# Reviewing a nanobody interface on UPF0102 protein FHR99_001325

## The starting design

The starting design is a 116-residue nanobody that lays its three CDRs against a largely helical face of UPF0102 protein FHR99_001325, from Gammaproteobacteria. All structures and binding outcomes here are predictions from computer-generated interfaces, not measurements.

Target sequence: MRRKATAANRTQFGNFVEEQTCRWLTQQGVHILERNFRCRSGEIDIIGRHRGFLVFIEVRFRRSNRYGGAAASVDARKQLKLAKAAQFFLLRHRALQNAACRFDVIAVSGKNVQPGSDQLEFDWHRAAFSLDDISHAF

Starting binder: QVQLVESGGGLVQPGGRLRLSCAASGFTLNFILIQWYRQSPGTERELVAAIFSDDDDSDYGDSVKGRFTISRDNAKTTVYLEMNSLKPEDTATYYCSAFLFGTNYWGRGTQVTVSS

Here is the predicted structure of the unmutated complex.
Amino acid sequence: MRRKATAANRTQFGNFVEEQTCRWLTQQGVHILERNFRCRSGEIDIIGRHRGFLVFIEVRFRRSNRYGGAAASVDARKQLKLAKAAQFFLLRHRALQNAACRFDVIAVSGKNVQPGSDQLEFDWHRAAFSLDDISHAF
Amino acid sequence: QVQLVESGGGLVQPGGRLRLSCAASGFTLNFILIQWYRQSPGTERELVAAIFSDDDDSDYGDSVKGRFTISRDNAKTTVYLEMNSLKPEDTATYYCSAFLFGTNYWGRGTQVTVSS
Repeated sequence: MRRKATAANRTQFGNFVEEQTCRWLTQQGVHILERNFRCRSGEIDIIGRHRGFLVFIEVRFRRSNRYGGAAASVDARKQLKLAKAAQFFLLRHRALQNAACRFDVIAVSGKNVQPGSDQLEFDWHRAAFSLDDISHAF
Repeated sequence: QVQLVESGGGLVQPGGRLRLSCAASGFTLNFILIQWYRQSPGTERELVAAIFSDDDDSDYGDSVKGRFTISRDNAKTTVYLEMNSLKPEDTATYYCSAFLFGTNYWGRGTQVTVSS
């Protein structure tokens, strides 16, 4: 049965994917600190601690489980927004300002996924980009 | 090497105004959040304002919002803090700072004293 998604349905689906991603990350040993951090310069889907790193995580959903290398990665404009949002996060969290930081991307995939489904696949790209990568792009 | 040099501090009367300058150099990244902090004896450092070196996106501490304005010059080498409607409780050492994930850079500070 084909149905057109509404704005509420798309928001509910995005929340589902993020919720499942957080559960999966916890199983992988990540301690979740904050979700959906927003500032004027950008936003960060998930912020956590993993093996001594403060990790800023972008969640990307693909309807196919097909994986592409750099073409599936976060583009330079989004990387810049992530790095700026991370700086505002650290501005407001002095205890974390000296932490070793990492930017990760989680590519989430699945077909015919609906709220309540457990058929998501997670592809975790640790240290997917660096500040140097951003500087060279601009 | 990274340098942050503050200037413009001094003694002003209540209700007065002052402009602080922070000359920033030696950064290899062009999207750095430049910050002003202040500290009075016996207190923790308090965020005053912050601005990106590559755009005008900025933030302010609650105690100075509406009275202070942060800005930067066109060359992106100097950040200014315009302080208006100054009060005795604004008396502090003001520091320019930049954070680069895992490293904090601080200037030497400049004294602002608001007294009649």

Numbering runs sequentially along each chain, without an antibody scheme. In CDR1, binder F31 sits among target L80, A83, L131 and I134, while binder L33 lies against target Q87, F88 and L91. In CDR2, binder F52 covers target K84, Q87 and F88, and nearby aspartates pair with target R40, K84 and R92. From CDR3, binder F101 reaches a mostly hydrophobic patch formed by target A86, Q87, L90, C101, F103 and L131.

## CDR2 and CDR3 along the target helix

Step 1 substitutes D54->I, D59->L and N104->F: probably a worse binder. The new side chains all find packing partners, binder I54 on target F138, L59 on target F88, and F104 on target L91 and Q97. However, the salt bridges from the old aspartates to target K84 and R92 disappear. The added hydrophobic contact may not repay that loss, even though binder D57 picks up K84.

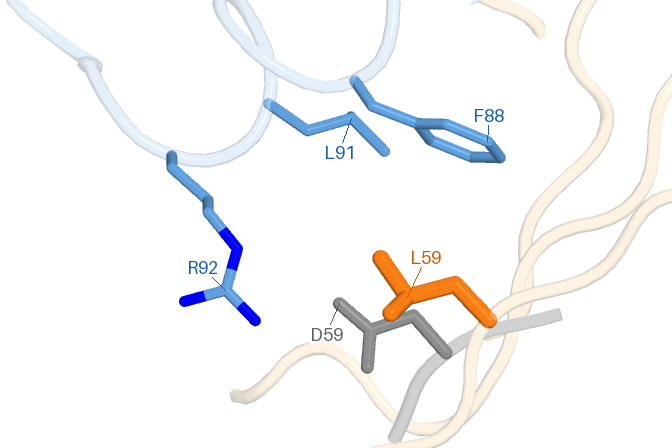
D59->L near target F88, L91 and R92, with the old side chain gray, the new one orange and target residues blue. Throughout, dashed lines are the polar contacts of just the one model drawn; only those that persist from model to model count as bonds in the text.

Following F101->L in step 2, the complex shows essentially unchanged predicted binding. Leucine keeps target A86, Q87, F103 and L131 but gives up target L90 and C101. The patch apparently does not require an aromatic ring. The starting design remains the running best.

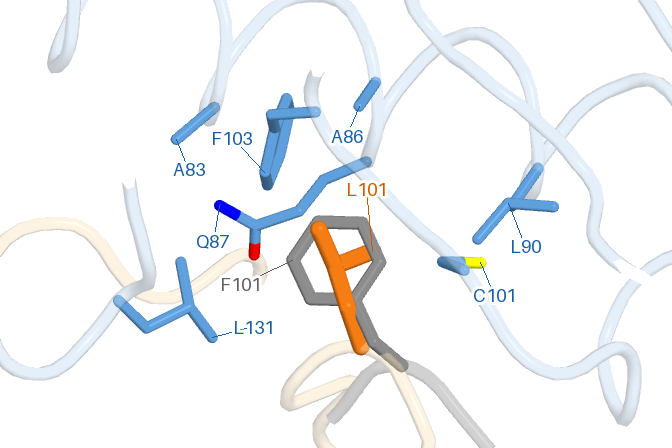
F101->L among target A86, Q87, L90, C101, F103 and L131.

Relative to the running best, N104->R in step 3 makes the nanobody a better predicted binder. The asparagine only grazes target Q97 and N98, whereas arginine hydrogen-bonds to Q97. Its length probably brings a donor within reach of this polar edge. Binder F31 also gains contact with target K84, and the substitution is carried forward.

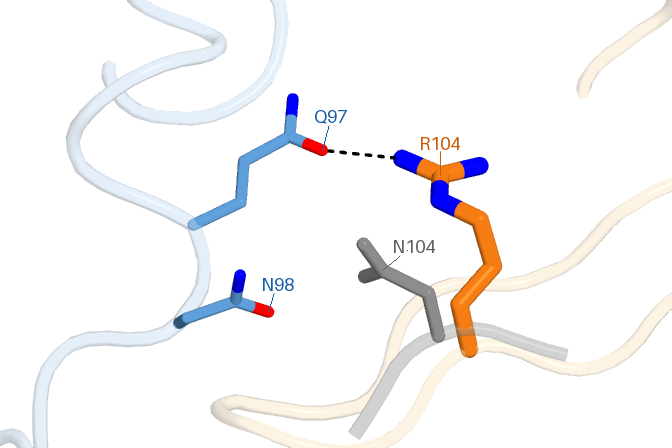
N104->R beside target Q97 and N98.

With F52->I, D55->T and F99->L in step 4, the binder is expected to grip the target better. Binder I52 keeps target Q87 and F88 and trades K84 for L91, a natural partner for an aliphatic side chain. Binder L99 still rests on target Q97 and adds a backbone hydrogen bond to Q87, while binder Q35 gains a hydrogen bond to Q97. T55 gives up the salt bridge to target K84. No single substitution can take the credit, and all three are kept.

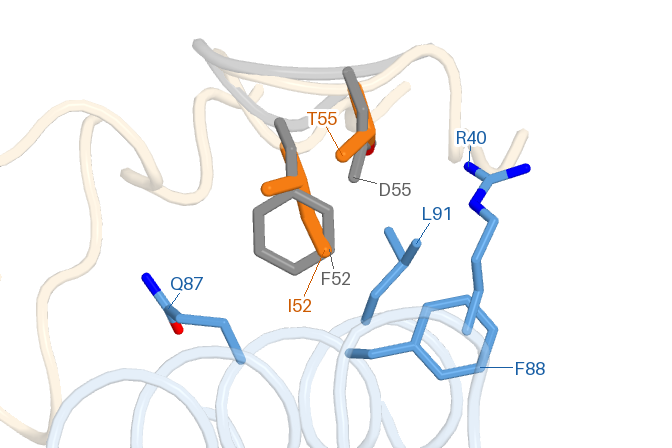
F52->I and D55->T near target R40, Q87, F88 and L91, with the old binder superimposed on the new pose.

The computed outcome of F101->L and G102->S in step 5 is an improvement. Binder L101 covers less of its patch than phenylalanine does, but makes a backbone hydrogen bond to target Q87. Where glycine hardly meets the target, binder S102 hydrogen-bonds to the backbone of target C101. Since F101->L alone is neutral in an earlier background, the serine or the pairing plausibly supplies the gain. This design becomes the running best.

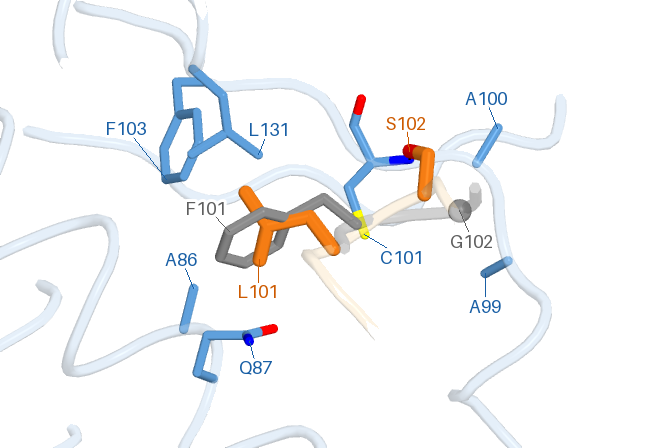
F101->L and G102->S near target Q87, C101, F103 and L131.

## Around target Q87 and L131

Step 6 substitutes L100->Y: probably a weaker binder. The leucine merely brushes target Q87 and L131, and tyrosine packs against Q87 and target F138. Meanwhile binder F31 loses target L131, suggesting that the ring makes its contacts at a neighbor's expense. L100 stays.

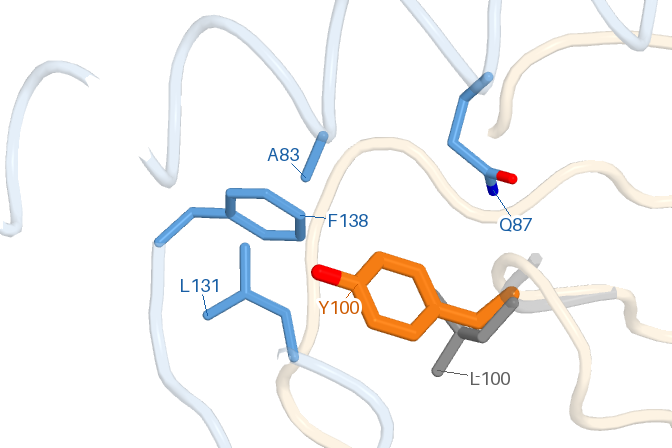
L100->Y near target A83, Q87, L131 and F138.

Following L29->F, S58->T and L99->K in step 7, the modelled complex shows impaired binding. Binder K99 keeps the leucine's contacts and adds a hydrogen bond to the backbone of target Q97, while position 58 remains marginal. Binder F29, however, finds no stable partner, so L29's contact with target L131 is gone. Binder F31 also leaves L131, and binder D54 loses target K84. These losses may outweigh the new bond, and nothing is kept.

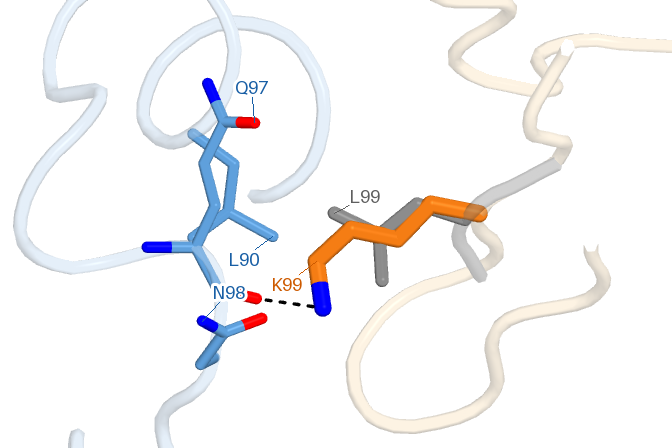
L99->K beside target L90, Q97 and N98.

Relative to the running best, L101->Y and R104->S in step 8 make a much poorer predicted binder. No reliable pose emerges, so new contacts cannot be read. Tyrosine would bring a hydroxyl into the hydrophobic patch, and serine is probably too short to replace the arginine's hydrogen bond, which by now goes to target N98. Both are dropped.

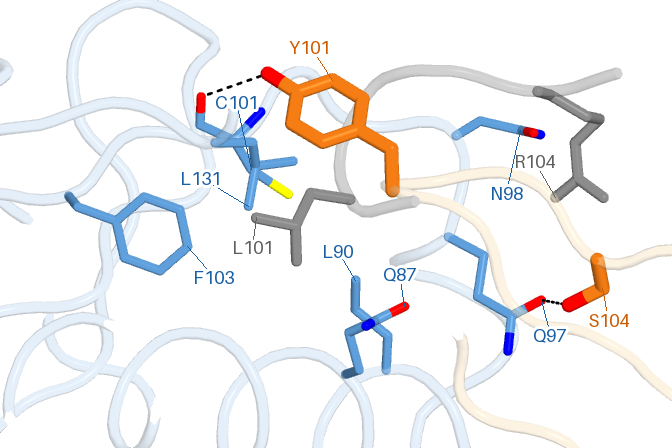
L101->Y and R104->S with target Q87, N98, C101, F103 and L131.

## The F88 and L91 face and its flanks

With I52->F and L101->F in step 9, the binder is predicted to grip far worse, and the running best stands. Both starting phenylalanines recover broad contacts, F52 with target K84, Q87 and F88, and F101 across its patch. Yet position 52 loses target L91, position 101 loses its backbone bond to target Q87, and the CDR1 contacts rearrange. The larger rings may hinder close seating on the helix.

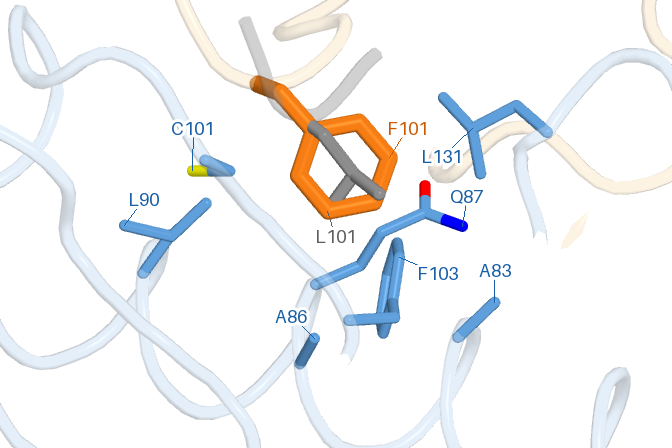
L101->F among target A86, Q87, L90, C101, F103 and L131.

The predicted outcome of T28->S and I52->V in step 10 is a large loss. Binder S28 preserves the threonine's hydrogen bond to target S135. Valine, one carbon shorter than isoleucine, loses target F88 and L91 and only skims Q87. That missing packing is the likelier cause, although it is not isolated. Neither substitution is retained.

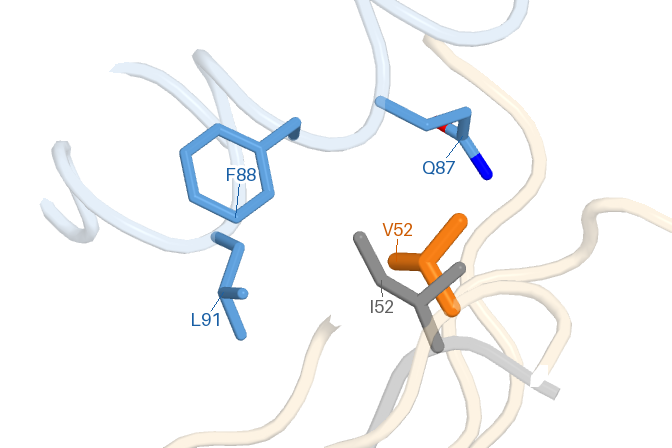
I52->V facing target Q87, F88 and L91.

Step 11 substitutes T55->K and L100->K: probably a much worse binder. Position 55 goes from a glancing contact with target S41 to nothing stable. Binder K100 settles on target L131, while binder F31 loses target A83, Q87 and L131. As with tyrosine, firmer contact from position 100 may displace F31, and extra positive charge may suit this basic surface poorly. The pair is set aside.

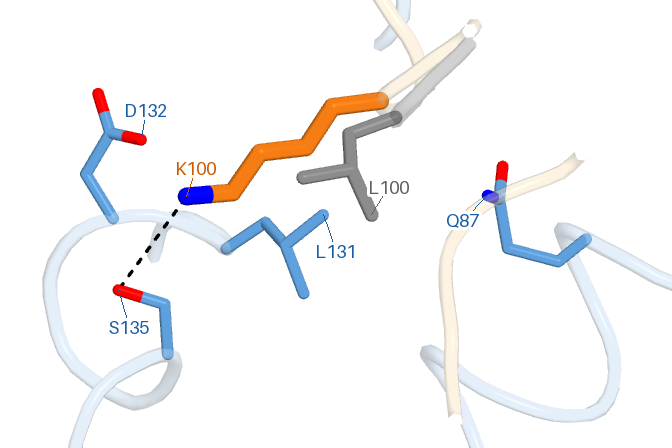
L100->K near target Q87, L131, D132 and S135.

Following L33->K and L99->R in step 12, predicted binding is severely impaired, and the model offers no trustworthy pose. In the running best, which stays, binder L33 lies on target L90 and L91 and binder L99 on target Q97. Burying a lysine against two leucines would be costly, though the bulky, charged arginine may contribute too.

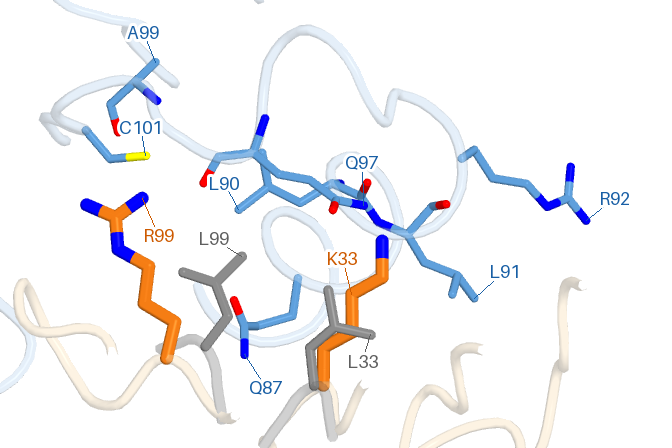
L33->K and L99->R near target Q87, L90, L91 and Q97, with the variant superimposed on the earlier design's pose.

Relative to the running best, L99->N, L100->F and S102->A in step 13 give a far poorer predicted binder. Binder N99 keeps the backbone bond to target Q87 but no longer packs on Q97, and F100 moves onto target L131. Alanine lacks the hydroxyl that bonds to the backbone of target C101. The hydrogen bonds from binder L101 and R104 also vanish, so CDR3 seems to lose much of its polar anchoring. All three are discarded.

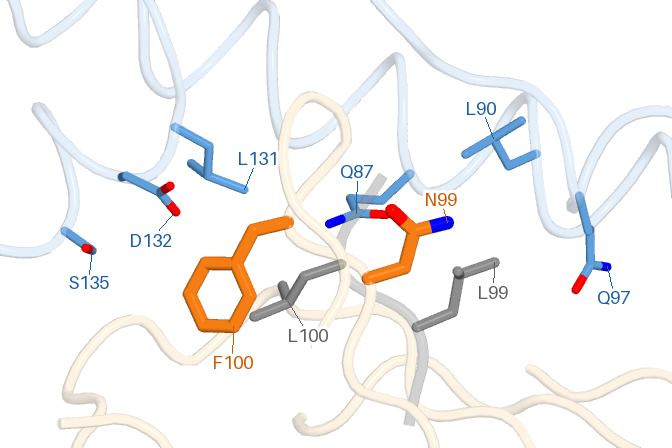
L99->N and L100->F near target Q87, L90, Q97 and L131.

## CDR1, CDR2 and their neighbors

With L29->F and L33->Y in step 14, the binder is expected to grip much worse, and neither substitution is kept. The leucines pack on target L131 and on target L90 and L91, respectively. Their aromatic replacements may be too bulky for those sites, but without a dependable pose this remains a guess.

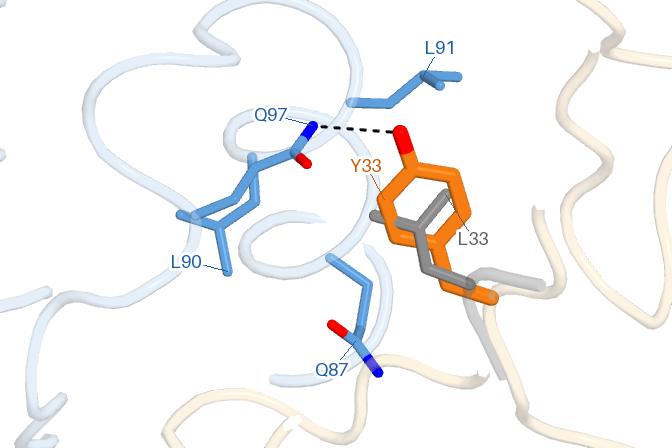
L33->Y with target Q87, L90, L91 and Q97.

The computed outcome of I52->L and S102->Y in step 15 is a steep loss, leaving the running best in place. Binder L52 holds target F88 but swaps L91 for K84, much as phenylalanine does. Binder Y102 packs on target A100 instead of bonding to the backbone of target C101. Binder L33 also loses target L90, and binder Q35 its bond to target Q97. Branching at 52 and size at 102 could both affect how the binder sits.

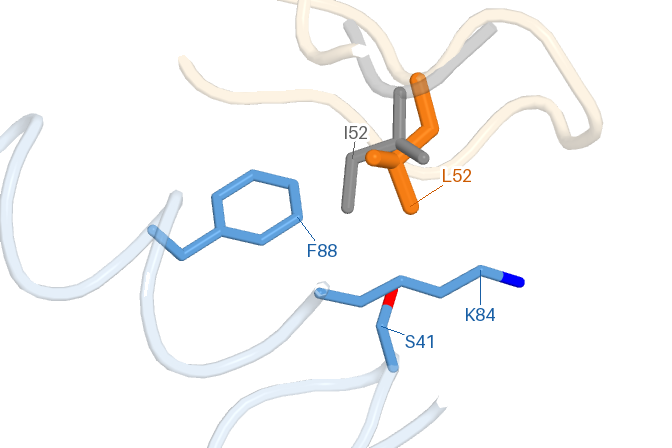
I52->L near target S41, K84 and F88, with the old binder superimposed on the new pose.

Step 16 substitutes I52->Y, D54->E and D59->Q: probably a far worse binder, and not adopted. No credible pose is available to explain it. The changes disturb the packing on target F88 and L91, lengthen the acid paired with target K84, and neutralize the one now paired with target R94. Any of these could matter.

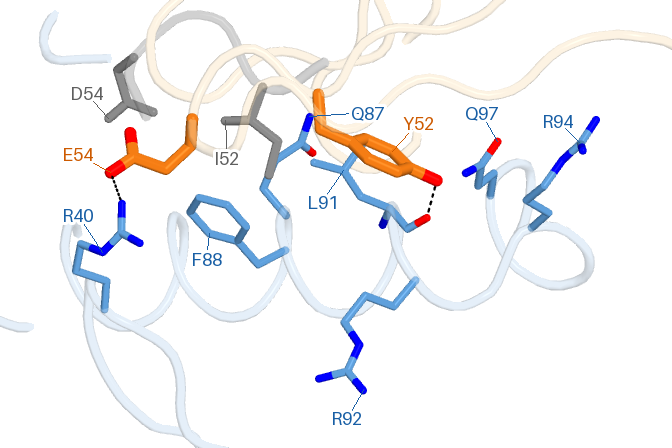
I52->Y and D54->E with target R40, Q87, F88 and L91.

Following L29->F, F31->V and L99->S in step 17, the complex shows much weaker predicted binding and a shifted pose. Binder F29 again lacks a lasting contact. Binder V31 packs only on target L80, where phenylalanine also covers A83, K84, Q87 and L131, and binder S99 no longer packs on target Q97. Positions 31 and 99 keep their backbone bonds to target Q87, which apparently cannot compensate for the lost side-chain contacts. The running best is unchanged.

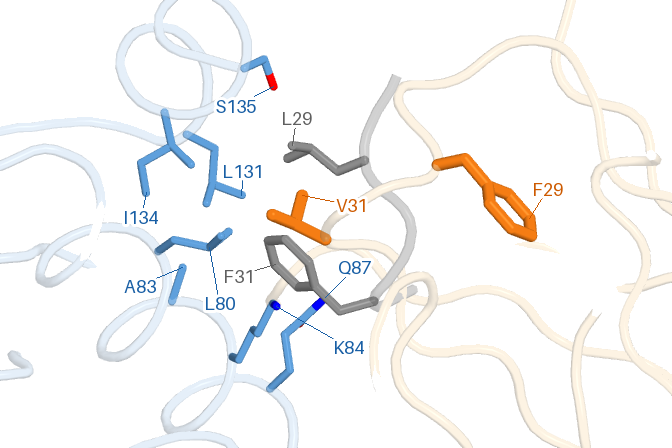
F31->V and L29->F near target L80, A83, K84, Q87 and L131.

Relative to the running best, D59->W in step 18 makes a poorer predicted binder. Tryptophan packs on target L91 and R94, but the aspartate's salt bridge to R94 is gone, as is the backbone hydrogen bond from binder Y60 to that arginine. This single substitution suggests that charge pairing is worth more here than added surface. D59 stays.

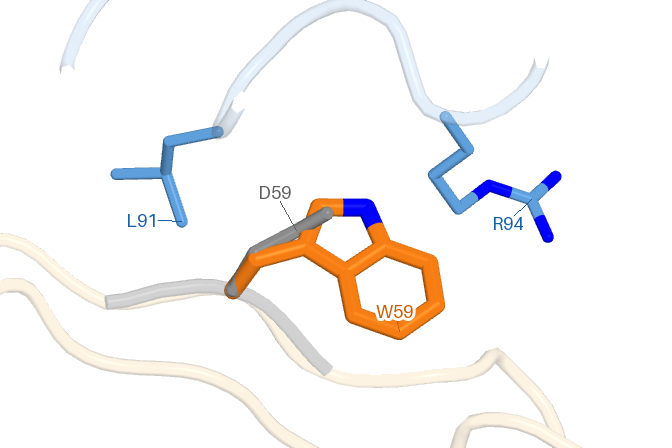
D59->W beside target L91 and R94.

## What the target asks of a binder

The best design overall comes from step 5 and carries F52->I, D55->T, F99->L, F101->L, G102->S and N104->R. It is predicted to bind far better than the start, with a confidently modelled interface.

Final binder: QVQLVESGGGLVQPGGRLRLSCAASGFTLNFILIQWYRQSPGTERELVAAIISDTDDSDYGDSVKGRFTISRDNAKTTVYLEMNSLKPEDTATYYCSALLLSTRYWGRGTQVTVSS

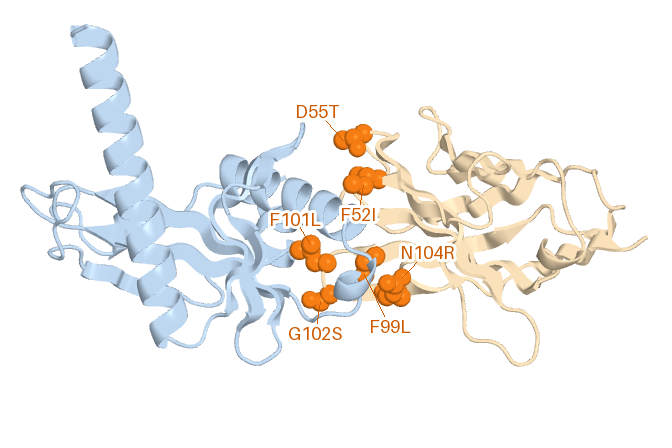
The whole final complex, with the target pale blue, the binder pale orange and the side chains that differ from the start as orange spheres.

The predictions favor closely fitted hydrophobic side chains along the target helix and its neighboring patch. Binder F31 supplies a large ring across target L80, A83, K84, Q87 and L131. Elsewhere, aliphatic residues are favored: binder L29 on target L131, L33 on target L90 and L91, I52 on target F88 and L91, L99 on target Q97, and L101 on target C101, F103 and L131. Much of this evidence comes from combined substitutions, so individual preferences are provisional.

Around that core, the predictions favor specific polar partners. Target Q87 bonds to the binder backbone at 31, 99 and 101. Binder D54 and D59 answer target K84 and R94, the small hydroxyl-bearing S102 reaches the backbone of target C101, and the long R104 reaches target Q97 or N98.

They disfavor trading those acids for hydrophobic residues, enlarging position 100, or shrinking 31 or 52. Aromatics at 29 and charge or bulk at 33 also appear only in designs predicted to bind worse. On this target, an added contact seems of little value when it displaces a neighbor or costs a salt bridge.